A methionine in a loop between helices is the landmark of this site on the competence protein ComFB from Bacillota. The helices around it offer a mixture of hydrophobic and charged side chains.

Target sequence: MGLLNENITKEEQNEMILANTAEELVIMTVNEVISKIDMCSCDICKLNACAIALNKLEPHYVTTTRGKLLAKIITEKMNYHTEVLVEVTKALLAVKENPLH

Starting design, a two-helix minibinder of 91 residues: QKIKKEIKKLYKILKDILDKFAKREQKELKQKLKYLEENSDDDDDDDREIIKKIKDILKERAHFDKDFTKLMKKVAKEIIKEQKKKKKKKQ

Modelled complex:
């Protein structure tokens, strides 16, 4: 989200990084779903759900800032959002049944 | 029963979230496209590639009914699985 609104230089695009582009989308999706279902919404429950969902999703690591921008543009497709939403929903239901706090 | 009611409630929640994501995605891509088209050098191959990818994504039409059917099938399967666990523990 913030990256799509950022306008970076060509030298910044070539900066070396290591990032899994699914993480921001999963965190955003957990926050959206957890607020709408009847369960504990503390940080422990949120992070446990994020971890469960991320472990079920294929990681997509990128090594440049340009690669991160391109991956975020591609992952904004509705099909990827649907798959993330499925794994996040399954993770939240699992945490709801067995919270660790 | 209660399981069917829970699935219907979750159906509505997830559909509303998917609609929200679709609207936000379209808005953000249109804003980025406008900025790049107004501020990029036509000879810049990197900006041209990004512009092309954004245009291609905006042309795609979401097949919401198919994606939502997949979503509800997976979620319903998980709900049923958890209810079977509860039944087994009570016995």
């Amino acid at each position: 989200m913030g990256l799509l609104n950022e306008n970076i230089t060509k030298e910044e695009q070539n900066e070396m990084i290591l990032a899994n582009t699914a993480e921001e989308l999963v965190i955003m999706t957990v926050n959206e779903v957890i607020s709408k279902i009847d369960m504990c919404s503390c940080d422990i429950c949120k992070l446990n759900a994020c971890a469960i969902a991320l472990n079920k999703l294929e990681p997509h690591y990128v090594t440049t800032t340009r690669g991160k921008l391109l991956a975020k543009i591609i992952t904004e497709k509705m099909n990827y959002h649907t798959e993330v939403l499925v794994e996040v929903t399954k993770a939240l239901l699992a945490v709801k049944e067995n919270p660790l706090h | 029963q209660k399981i069917k009611k829970e699935i219907k409630k979750l159906y509505k929640i997830l559909k509303d979230i998917l609609d929200k994501f679709a609207k936000r995605e379209q808005k953000e891509l249109k804003q980025k496209l406008k900025y790049l088209e107004e501020n990029s050098d036509d000879d810049d191959d990197d900006d041209r590639e990004i512009i092309k990818k954004i245009k291609d994504i905006l042309k795609e039409r979401a097949h919401f009914d198919k994606d939502f059917t997949k979503l509800m099938k997976k979620v319903a399967k998980e709900i049923i699985k958890e209810q079977k666990k509860k039944k087994k523990k009570k016995q």

All structures and binding effects here are inferred by computation, not observed. Each variant mutates the reference, meaning the best binder so far. Residues belong to the binder unless marked as the target's.

Problem: Y35 in helix 1 rests on target N7, and E60 in helix 2 forms a salt bridge with target K77. What does Y35G/E60F do?

Solution: The variant ranks lower, with no reliable placement on the target. Removing the charge pair or putting flexible glycine in a helix could be responsible.

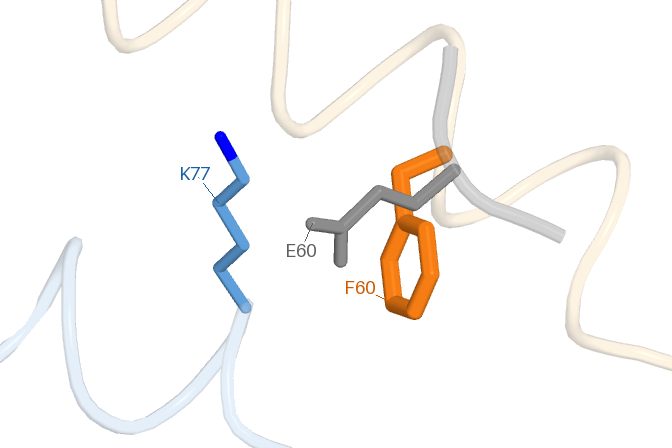
E60F beside target K77, with the old side chain gray, the new one orange and target residues blue. In every panel, a dashed line is a polar contact in that particular model; the text counts only contacts that most of the models share.

Problem: I57 in helix 2 lies against target I73. How does I57R fare?

Solution: Predicted affinity increases, making this the reference. Arginine keeps the I73 contact and hydrogen-bonds to the backbone of target E76. Its long stem probably substitutes for isoleucine while its polar tip reaches the loop.

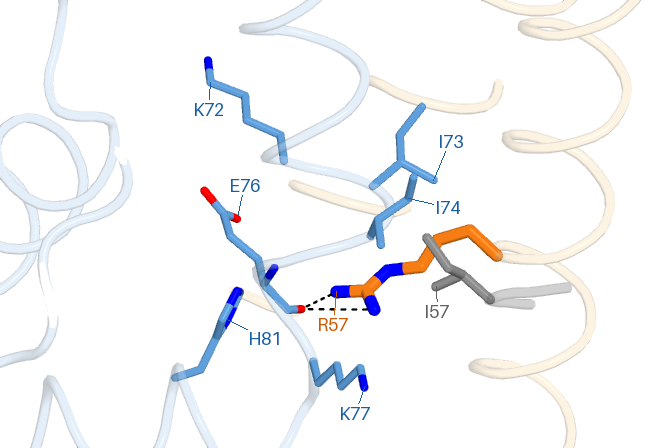
I57R with target I73, E76 and their neighbors.

Problem: I54 grazes target I73, while R57 engages target I73 and E76. What follows from I54A/R57H?

Solution: It ranks worse. Alanine has no lasting contact, and histidine bonds to the backbone of target I73 instead of E76. Shorter reach at either position may be the cause.

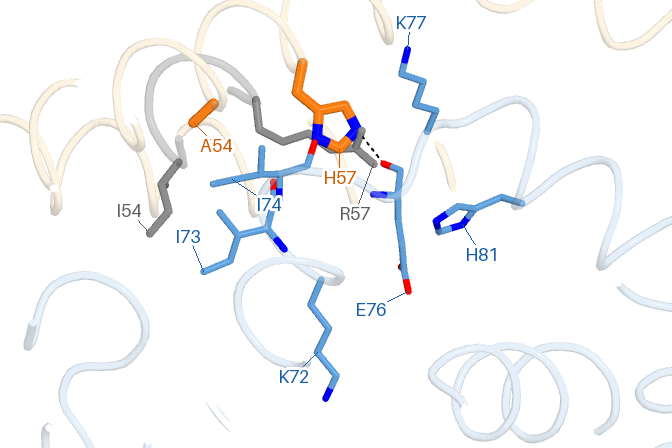
I54A/R57H near target I73 and E76.

Problem: Neither D16 in helix 1 nor E78 in helix 2 touches the target steadily. Does D16E/E78D matter?

Solution: The variant ranks higher and becomes the reference. E16 forms a salt bridge with target K36, while D78 stays unengaged. Glutamate's extra carbon plausibly supplies the reach, though neither mutation is tested alone.

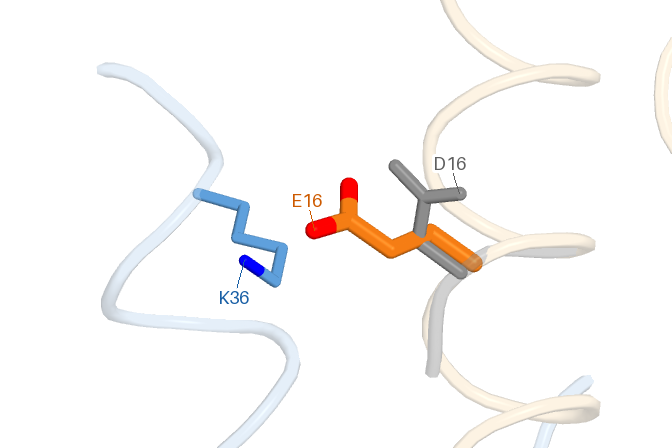
D16E beside target K36.

Problem: Q31 in helix 1 brushes target N5, and D46 in helix 2 pairs with target R66. What about Q31A/D46E?

Solution: By the model, binding is less likely. A31 still brushes target N5, and E46 keeps the salt bridge and adds packing. L18 loses target M78, but the local contacts do not explain the decline.

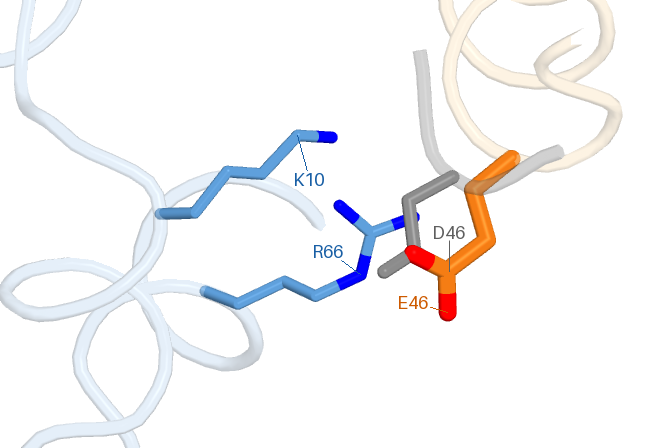
D46E with target K10 and R66.

Problem: F68 in helix 2 leans on the loop methionine, target M78. How does F68N compare?

Solution: It ranks better and is carried forward. N68 makes no steady contact, but R57 now meets target M78, and Q83 hydrogen-bonds to target E97. Removing the ring may let the loop settle against R57.

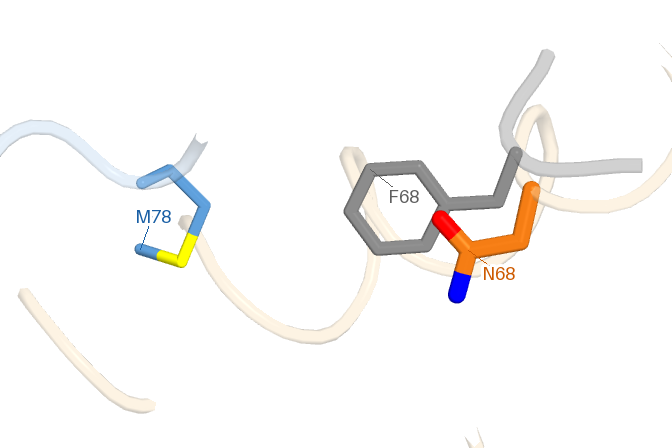
F68N beside target M78.

Problem: Q83, late in helix 2, hydrogen-bonds to target E97. What does Q83Y bring?

Solution: Predicted affinity decreases. Tyrosine lies against target L93 instead, and salt bridges from E16 to target K36 and from K87 to target E97 disappear. The new packing apparently cannot repay these polar losses.

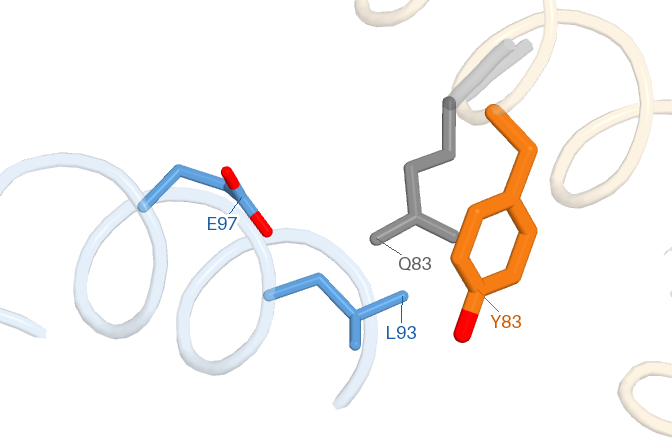
Q83Y with target L93 and E97.

Problem: F21 in helix 1 covers target M28, T29 and E32. What happens when F21Y adds a hydroxyl?

Solution: The ranking hardly moves, so the reference stays. Tyrosine retains target M28 and T29 and hydrogen-bonds to the latter, perhaps offsetting its lost contact with target E32.

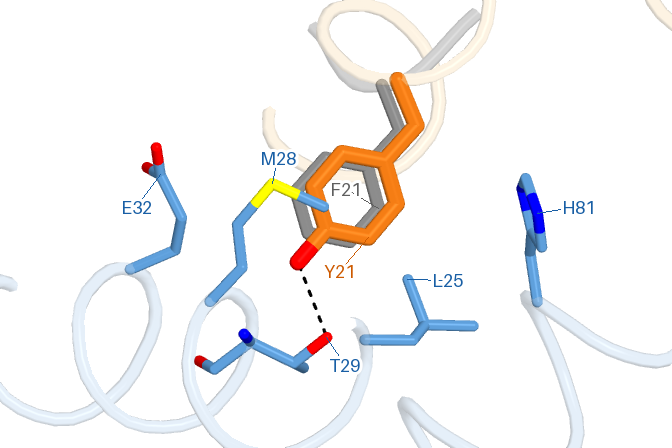
F21Y among target M28, T29 and E32.

Problem: I13 in helix 1 sits against target K36, and F21 against target M28, T29 and E32. Where does I13R/F21I rank?

Solution: Far lower. R13 only skims target K36, and I21 abandons the ring's partners, just grazing target H81. Charge repulsion at 13 or a poorly fitting beta-branched side chain at 21 could each contribute.

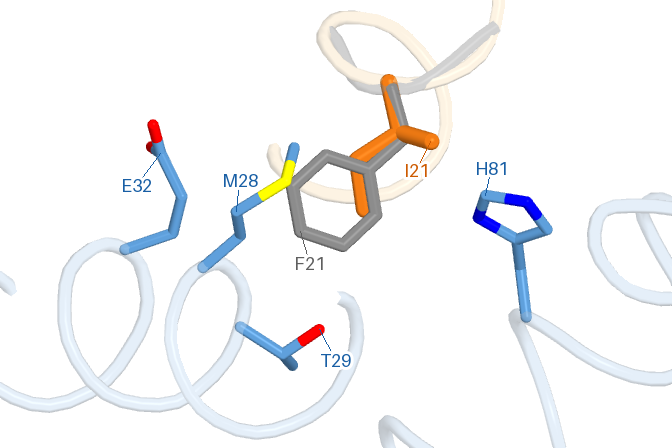
F21I with target M28, T29, E32 and H81.

Problem: Q31 now lacks a steady partner, and D47 in helix 2 forms a salt bridge with target K10. What comes of Q31S/D47W?

Solution: Predicted affinity is about the same, and neither mutation is kept. Serine stays unengaged, while tryptophan lies along target K10, so packing may replace the charge pair.

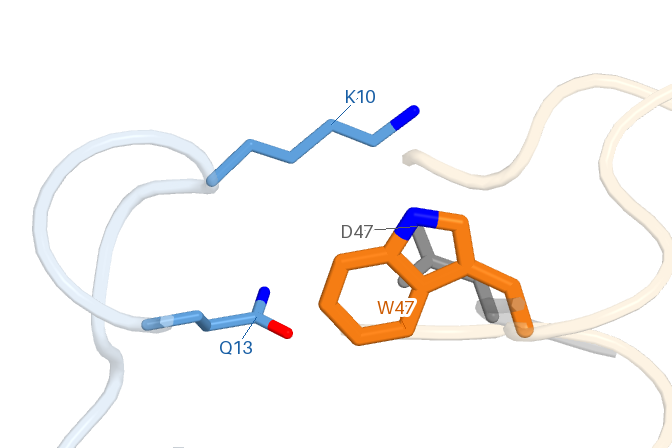
D47W near target K10 and Q13.

Problem: E60 now makes only glancing contact with target M78. Does E60D change anything?

Solution: The variant ranks level with the reference, which stands. Aspartate sits more firmly on target M78, but losses elsewhere, including R24's salt bridge with target E32, may cancel the gain.

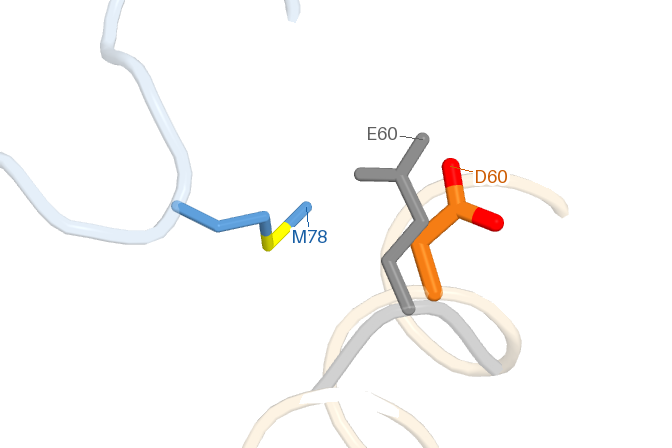
E60D beside target M78.

Problem: D46 now scarcely reaches target R66. What if D46Q removes its charge?

Solution: By the model, binding is about as likely, and D46 stays. Glutamine's contact is equally faint, suggesting that this charge contributes little here.

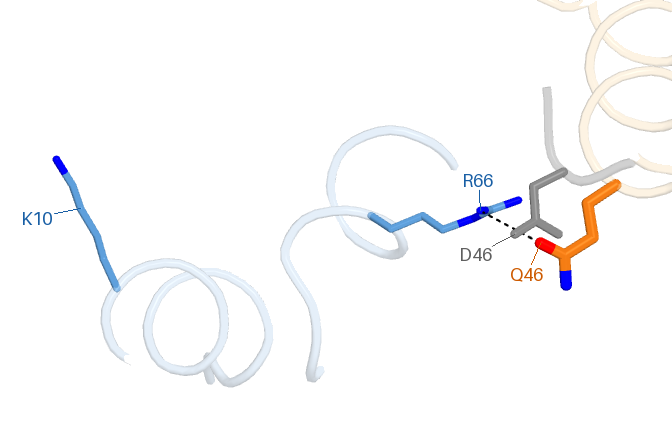
D46Q with target K10 and R66.

Problem: V75 in helix 2 meets target V86. How does V75M do?

Solution: It ranks worse. Methionine reaches both target V86 and T89, but I79 loses target V86 and E16 loses target K36. The longer side chain may push other contacts apart.

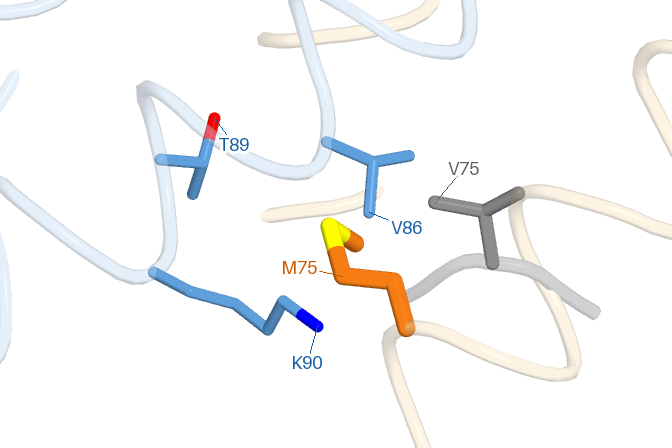
V75M with target V86, T89 and K90.

Problem: E28 in helix 1 touches target L4. What is the effect of E28Q?

Solution: The ranking is essentially unchanged, and the reference remains. Glutamine keeps that contact and hydrogen-bonds to target N5. Such a bond may gain little over bonding to water.

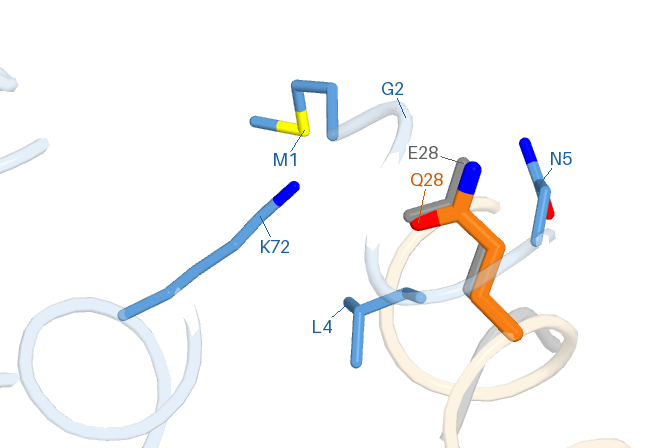
E28Q near target L4 and N5.

Problem: L18 in helix 1 lightly touches target T82 and L85, and Y35 rests on target N7. How does L18V/Y35R compare?

Solution: Predicted affinity holds about steady, and the pair is set aside. Valine grazes target L85, and arginine finds no stable partner. Tyrosine's contact with target N7 therefore seems dispensable.

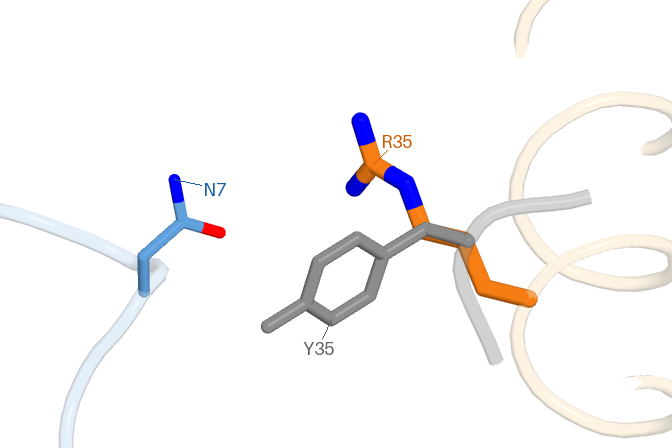
Y35R beside target N7.

Problem: L18 still skims target T82 and L85, while F21 covers target M28, T29 and E32. What does L18M/F21L give?

Solution: By the model, this variant is more likely to bind, and it becomes the reference. Methionine nestles against target H81, T82 and L85, while leucine keeps only target M28. Fuller packing at 18 may outweigh the smaller footprint at 21, but the two effects cannot be separated.

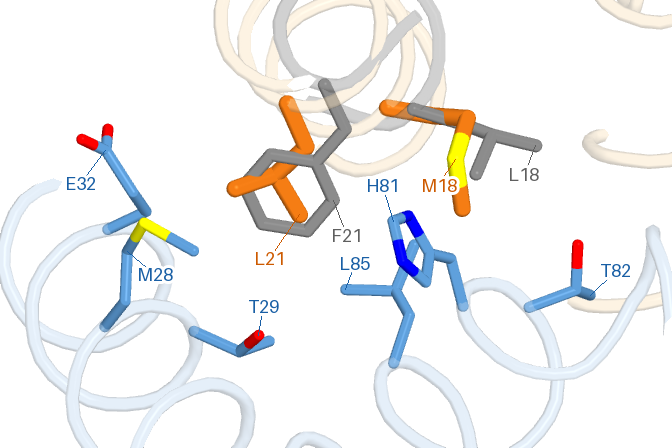
L18M/F21L with target M28, H81, T82 and L85.

Problem: In helix 1, I17 contacts target E32, V33 and K36, and the binder's K32 lies on target L69. Where does I17V/K32W land?

Solution: It ranks higher and replaces the reference. Valine keeps isoleucine's partners and adds target L85, while tryptophan spans target Q13 and L69. Closer seating of the helix, the broad ring or both may help.

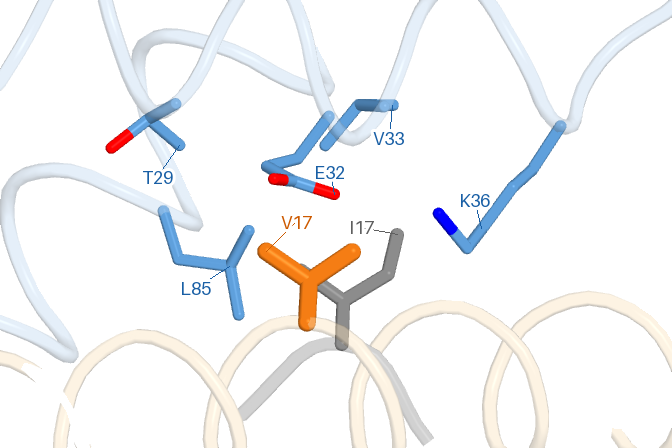
I17V among target E32, V33, K36 and L85.

The best design overall carries D16E/I17V/L18M/F21L/K32W/I57R/F68N/E78D. It ranks far higher than the start, and its interface is predicted with confidence.

Final sequence: QKIKKEIKKLYKILKEVMDKLAKREQKELKQWLKYLEENSDDDDDDDREIIKKIKDRLKERAHFDKDNTKLMKKVAKDIIKEQKKKKKKKQ

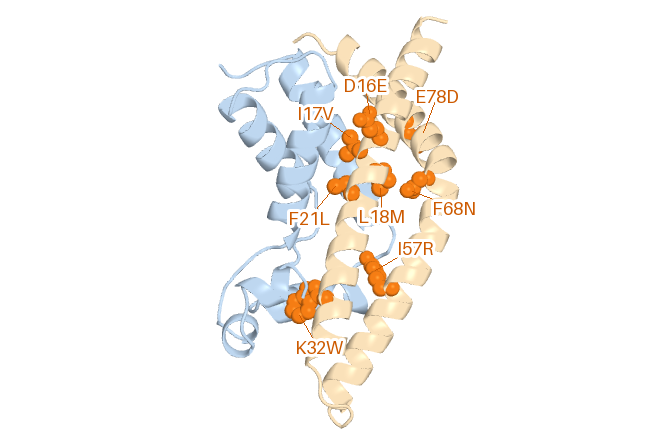
The final complex, with the target pale blue, the binder pale orange and mutated side chains as orange spheres.

Along helix 1, the predictions favor a hydrophobic stripe of I13, L14, V17 and M18 facing target V33, K36, H81, T82, L85 and T89. Beside it, E16 meets target K36 and K20 pairs with target E32, while W32 farther along covers target Q13 and L69. Position 21 accepts phenylalanine, tyrosine or, alongside M18, leucine. The gains in this helix all come from paired mutations, so individual credit is uncertain.

Along helix 2, they favor arginine at 57, long enough to lie against target I73 and M78 and bond to the nearby backbone, and small, polar asparagine over phenylalanine at 68. Compact valine suits 75, opposite target V86, and E82 and K87 complement target K90 and E97. The charges at 28, 46 and 47 appear to matter little.

The predictions disfavor extra bulk at 75 and 83, shortening 54 and 57 together, and glycine at 35 combined with phenylalanine at 60. Most strongly, they disfavor arginine at 13, next to target K36, combined with isoleucine at 21.